The target is a bacterial DUF952 domain-containing protein, or possibly one domain of it. Its binding site combines a short helical stretch with neighbouring strands and their loops.

Target sequence: MTSAPDPAPAAPGAEAAEAAEDRPLWHLAEEVHWQEALRAGSYERSTRGASLAEVGFIHASWPEQLPGVAKLLYARAAEPLVVLEIDPRALAQAGVEVREEPGDPDDPASPLFPHLYGPLPVAAVTRTRPAAVQKGWLDLGPWQDVAAC

Starting minibinder, 93 residues: SRRLLRRLRREAERLIAEVVERLPEAETDEQAEALLARVRPHLLPEGYEHLVRQVRDWRAEGGDPEAFPRVLYQMLKVNMHERLEEEVAALAQ

On the target, one side of the site runs from Gln134 to Trp143, mixing charged Lys135 and Asp139 with hydrophobic Trp137, Leu138 and Leu140. The helical side presents Pro63, Glu64, Pro67 and Lys71, with Trp26 nearby. The binder's third helix lies along the first side, and its fourth helix spans both. All structures and effects on binding here are presumably reasonable guesses from a structure prediction model, and none has been measured. Each mutant is built on and compared with the current lead, initially the starting design.

The first mutant carries Gly47→Ala in the binder's third helix and is a far better predicted binder. Glycine only grazes the target's Trp137, whereas alanine's methyl group rests against it. The binder's Arg53 also gains a hydrogen bond to the backbone of target Leu140. Alanine probably helps by filling space beside the tryptophan, and it favors a helix more than glycine does. This mutant becomes the current lead.

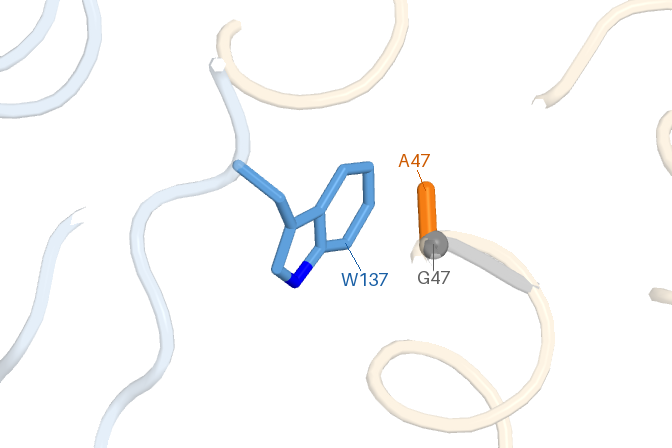
Gly47→Ala beside target Trp137, with the old binder laid onto the new pose, the old side chain in gray, the new one in orange and the target in blue. Dashes in these pictures mark polar contacts in a single prediction; the text counts only contacts that most of the models share.

Glu61→Asp, farther along the same helix, leaves predicted binding about the same. Glutamate brushes the target's Pro142 and Trp143, and the shorter aspartate still brushes Trp143. With the negative charge preserved, the lost reach seems to matter little. The swap is not kept.

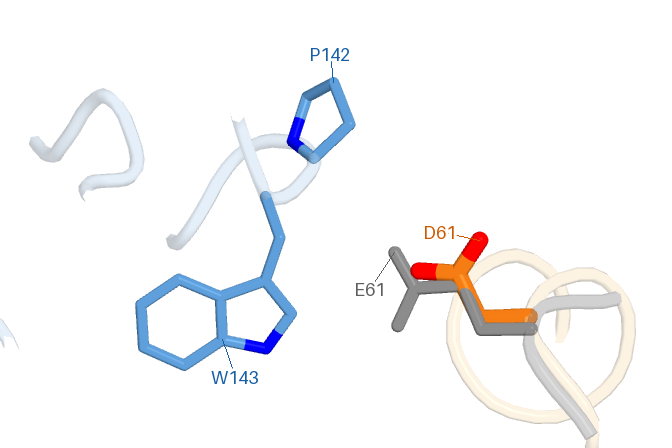
Glu61→Asp near target Pro142 and Trp143.

With Met75→Thr in the fourth helix, predicted binding is far weaker. Methionine reaches among the target's Pro67, Trp137, Leu138 and Leu140, linking the two sides of the site. Threonine still meets Pro67 and Trp137 but falls short of the leucines, which likely leaves a hydrophobic hollow underfilled. Met75 stays.

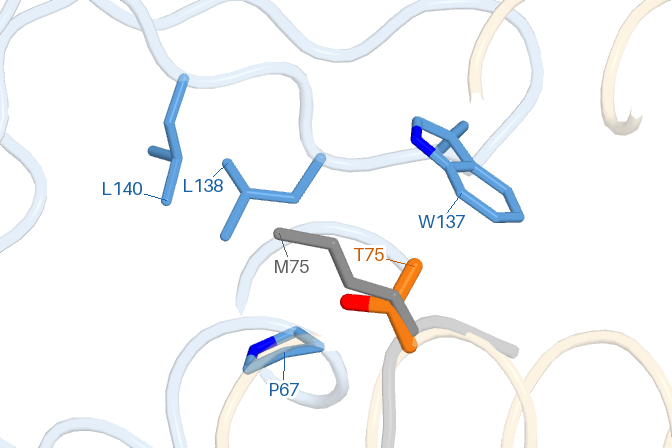
Met75→Thr among target Pro67, Trp137, Leu138 and Leu140.

The next mutant pairs His50→Lys in the third helix with Leu76→Tyr in the fourth, and it is a much poorer predicted binder. In the current lead, His50 lies against the target's Gln134, Trp137 and Asp139 and hydrogen-bonds to Asp139, while Leu76 also touches Trp137. The mutant cannot be placed reliably on the target, so its contacts are unknown. Losing the histidine ring or crowding the tryptophan with tyrosine could each be responsible, and both swaps are dropped.

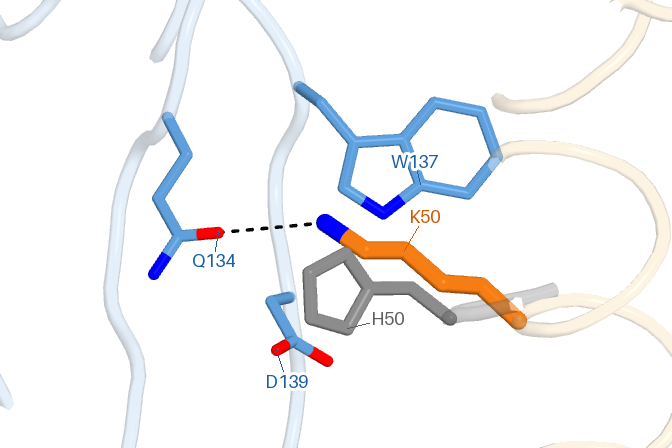
His50→Lys with target Gln134, Trp137 and Asp139.

Glu46→Leu, early in the third helix, makes predicted binding far weaker. Glutamate forms a salt bridge, a close pairing of opposite charges, with the target's Lys135. The mutant's position on the target is uncertain, but uncharged leucine cannot supply that pairing, which is a plausible cause of the loss. The current lead keeps Glu46.

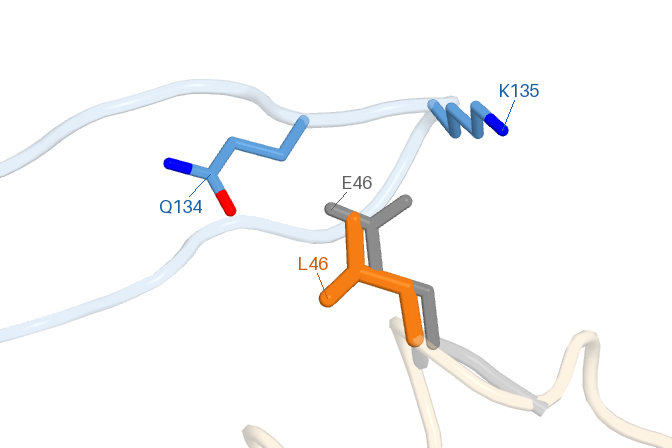
Glu46→Leu near target Gln134 and Lys135, with the mutant laid onto the earlier design's pose.

Combining Arg9→Leu in the first helix with Leu76→Val gives a poorer predicted binder. Neither residue at binder position 9 makes lasting contact with the target. At position 76, valine hardly reaches the target's Trp137, which leucine sat against, and the binder's Gln54 also loses its packing against target Asp139. The shorter side chain at 76 is the likelier cause, although this mutant cannot separate the two swaps. Neither is kept.

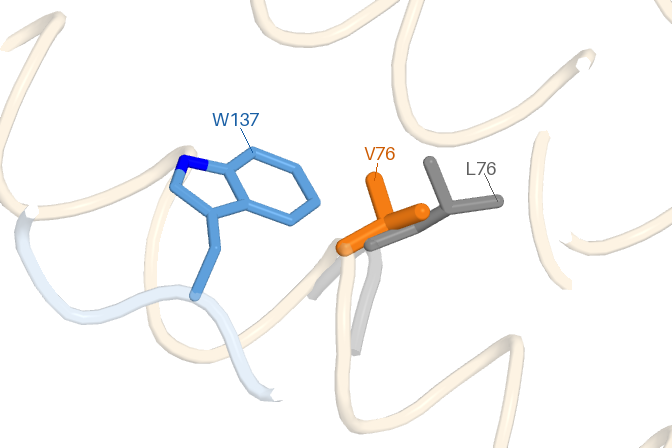
Leu76→Val beside target Trp137.

Met75→Phe yields a far poorer predicted binder. No dependable bound arrangement emerges to show what becomes of methionine's contacts with the target's Pro67, Trp137, Leu138 and Leu140. Phenylalanine is hydrophobic too, but its ring is broad and rigid. Taken with the threonine result, this suggests that the hollow needs a particular shape as well as a nonpolar occupant. The swap is discarded.

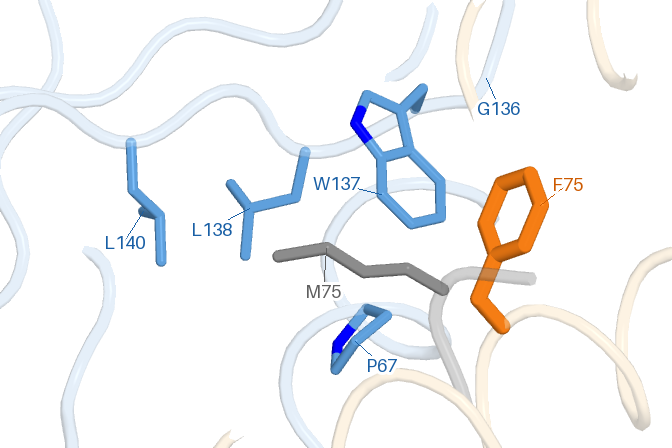
Met75→Phe with target Pro67, Gly136, Trp137, Leu138 and Leu140.

Predicted binding is essentially unchanged by Arg9→Met. Neither side chain engages the target steadily from this spot in the first helix, and the current lead stays as it is. The tolerance adds some support for blaming valine in the earlier pair, though leucine at position 9 has not been tested alone.

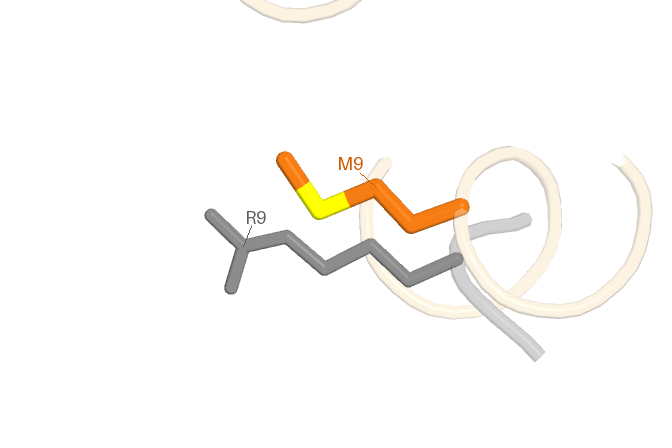
Arg9→Met, with no target residue close enough to be drawn.

Ala67→Thr, in the loop before the fourth helix, produces a better predicted binder. Alanine has no consistent contact with the target, while threonine settles against its Pro63. The slightly larger side chain seems to close a gap at the edge of the interface, where its methyl group would suit proline's nonpolar ring. This mutant, carrying Ala47 and Thr67, is now the current lead.

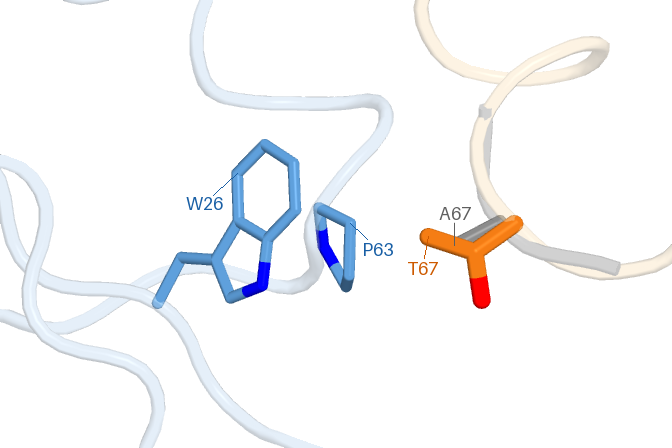
Ala67→Thr near target Trp26 and Pro63.

After His50→Trp, predicted binding is much weaker. In the current lead, histidine hydrogen-bonds to the target's Gln134 and Asp139 while lying against Trp137 and Asp139. The mutant has no trustworthy placement, but tryptophan is considerably bulkier and lacks histidine's acceptor nitrogen. A compact polar ring may be what fits here, which would also agree with the mutant containing Lys50. His50 is retained.

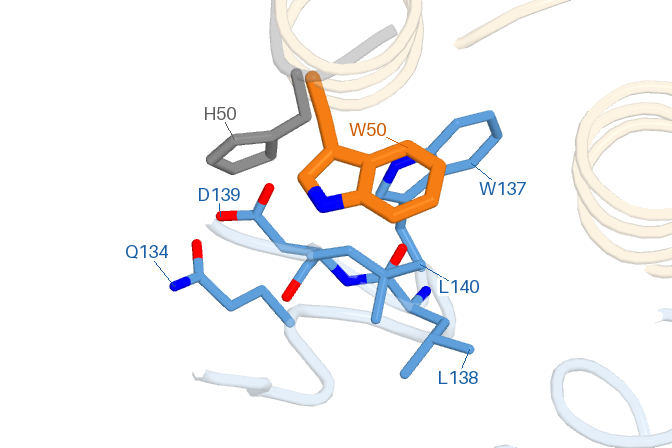
His50→Trp with target Gln134 and Trp137 through Leu140, the mutant laid onto the earlier design's pose.

Asn79→Val in the fourth helix makes an about equally good predicted binder. Valine keeps asparagine's contact with the target's Trp137 and adds Gly136, while the binder's Glu82 stops packing against target Lys71. The gain and loss may offset each other, or the position may simply be tolerant. The swap is not carried forward.

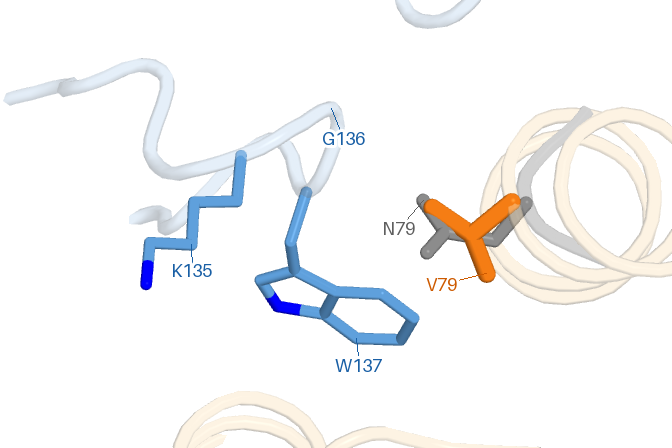
Asn79→Val beside target Lys135, Gly136 and Trp137.

The Glu61→Arg mutant is a far poorer predicted binder. Glutamate in the current lead skims the target's Arg129, Pro142 and Trp143. Arginine leans on Pro142, and binder Thr67 picks up target Trp26, but binder Arg53 loses its hydrogen bond to the backbone of target Leu140. Since aspartate is tolerated, the trouble may be a positive charge near the target's Arg129, or extra length that shifts the helix. Glu61 stays.

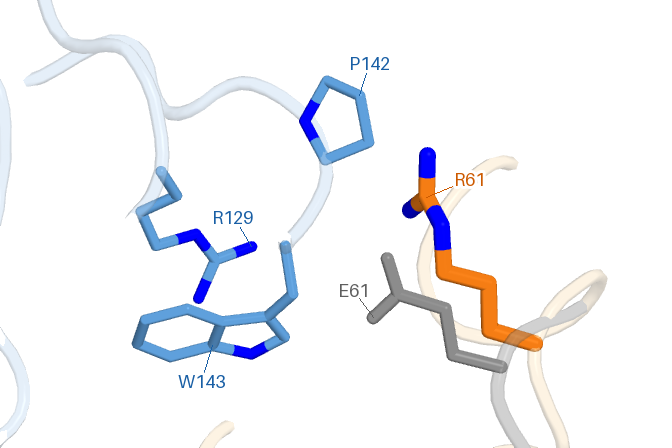
Glu61→Arg near target Arg129, Pro142 and Trp143.

Met75→Gln weakens predicted binding greatly. Methionine's fit among the target's Pro67, Trp137, Leu138 and Leu140 gives way to a complex too uncertain to interpret. Glutamine has similar length and flexibility, but its polar amide is costly to bury without hydrogen-bond partners. The position thus appears to need reach, a slender shape and hydrophobicity together, and methionine remains.

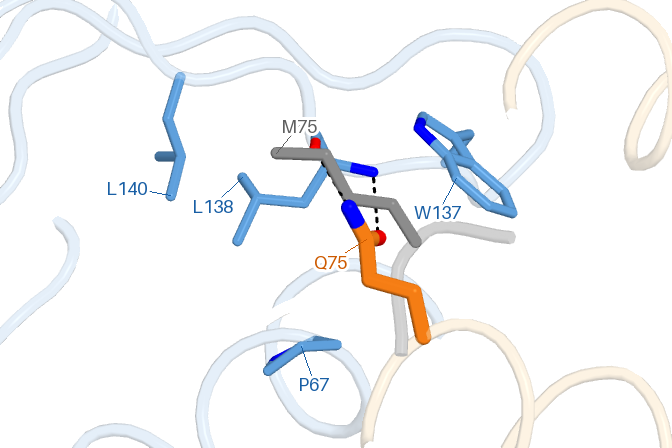
Met75→Gln among target Pro67, Trp137, Leu138 and Leu140.

With Glu46→His, the design is a much poorer predicted binder. Where it would sit on the target is unresolved. Histidine is polar but mostly neutral, so, like leucine, it cannot replace the salt bridge to the target's Lys135. Both results point to a need for negative charge here, and Glu46 is kept.

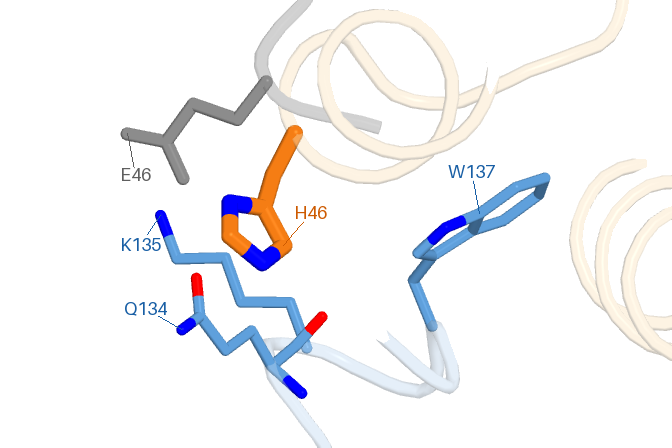
Glu46→His near target Gln134, Lys135 and Trp137, with the mutant laid onto the earlier design's pose.

Arg53→Trp, midway along the third helix, leaves predicted binding far weaker. Arginine forms a salt bridge with the target's Asp139 and a hydrogen bond to its Leu140 backbone, whereas tryptophan lies on Gly141 and Pro142. Other contacts shift too: binder Gln54 gains hydrogen bonds to arginine's former partners, and binder Leu43 meets target Trp137. However, the binder's His50 and Leu51 come away from Trp137, and His50 loses its bond to target Gln134. The new contacts apparently cannot repay these losses, so the swap is dropped.

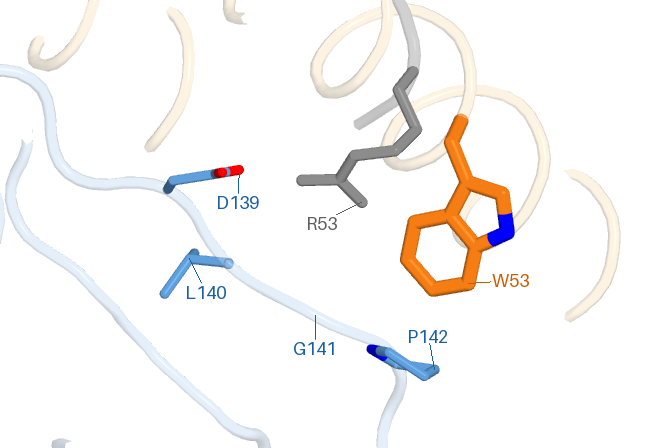
Arg53→Trp with target Asp139, Leu140, Gly141 and Pro142.

Ala47→His in the third helix and Gln74→Glu in the fourth together make predicted binding stronger. His47 keeps alanine's contact with the target's Trp137, adds packing against Lys135 and hydrogen-bonds to the backbone of Gln134 and Lys135. Glu74 touches the target's Glu64 and Pro67 just as glutamine does, and binder Asn79 gains a hydrogen bond to target Lys71. Histidine's added contacts offer a plausible explanation, but neither swap is tested alone, so the credit belongs to the pair. Both enter the current lead.

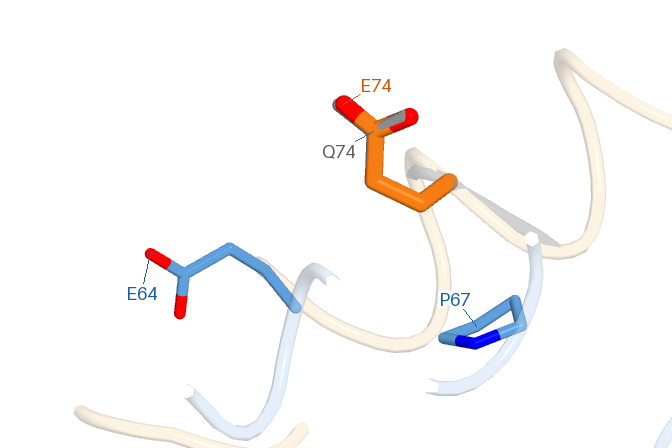
Gln74→Glu beside target Glu64 and Pro67.

Leu43→Phe, in the loop before the third helix, comes with Arg53→Leu, and the result is a far poorer predicted binder. Phenylalanine presses on the target's Trp137, which Leu43 only brushed, but Leu53 gives up arginine's links to target Asp139 and Leu140. The binder's Leu44 loses its packing against target Lys135, and Glu46 loses its salt bridge there. Binder His47 trades its bond to the backbone of target Gln134 for one to the side chain. New links from binder Gln54 to target Asp139 and from binder Glu61 to target Arg127 do not appear to compensate. Losing Arg53 is a reasonable suspect given the tryptophan result, though Phe43 may contribute. Neither swap is kept.

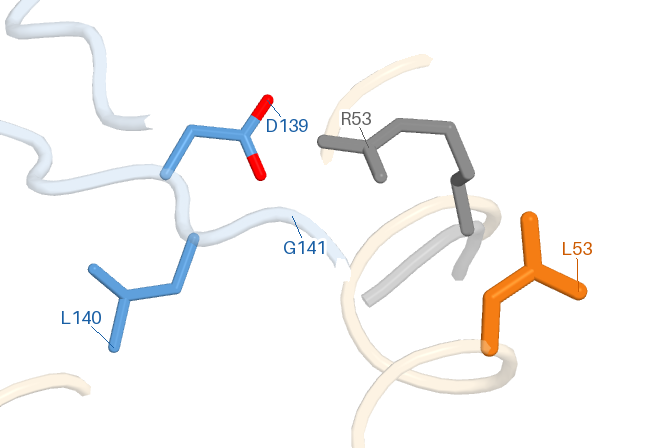
Arg53→Leu near target Asp139, Leu140 and Gly141.

The best design overall differs from the start by Gly47→His, Ala67→Thr and Gln74→Glu, and its predicted binding is far stronger, with a confidently modelled interface.

Final sequence: SRRLLRRLRREAERLIAEVVERLPEAETDEQAEALLARVRPHLLPEHYEHLVRQVRDWRAEGGDPETFPRVLYEMLKVNMHERLEEEVAALAQ

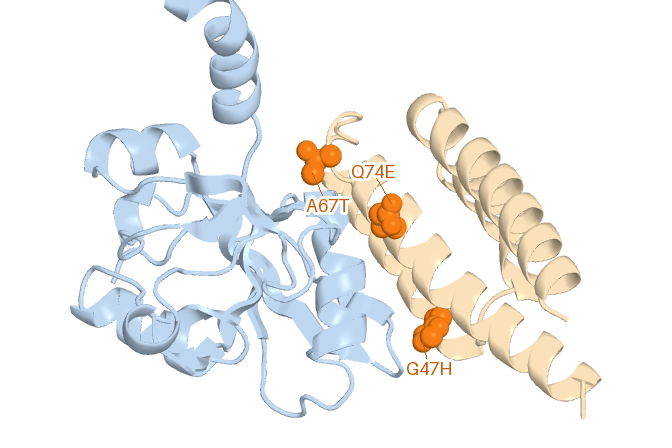
The whole final complex, with the target in pale blue, the binder in pale orange and the side chains that differ from the start as orange spheres.

The predictions favor a binder that surrounds the target's Trp137 and matches the charges on either side of it. Binder residues His47, His50, Leu51, Met75, Leu76 and Asn79 all gather around that tryptophan. Position 75 does best with methionine's long, flexible, nonpolar chain, and position 50 with histidine's compact hydrogen-bonding ring. Position 47 prefers a side chain to none: alanine serves well, and histidine does better when accompanied by Glu74. Leucine is the safest choice at 76, although its replacements come only in paired swaps. On the flanks, the predictions favor an acid at binder position 46 for target Lys135, arginine at 53 for target Asp139 and the Leu140 backbone, and threonine at 67 against target Pro63.

The swaps to avoid, by these predictions, are those that remove the charge at binder position 46 or 53, put tryptophan at 50, bring arginine to 61, or place a short, aromatic or polar residue at 75. Aspartate at 61, valine at 79 and methionine at 9 make little difference. Extra contact at the rim appears worthwhile only when the central packing and its neighbouring polar bonds stay intact.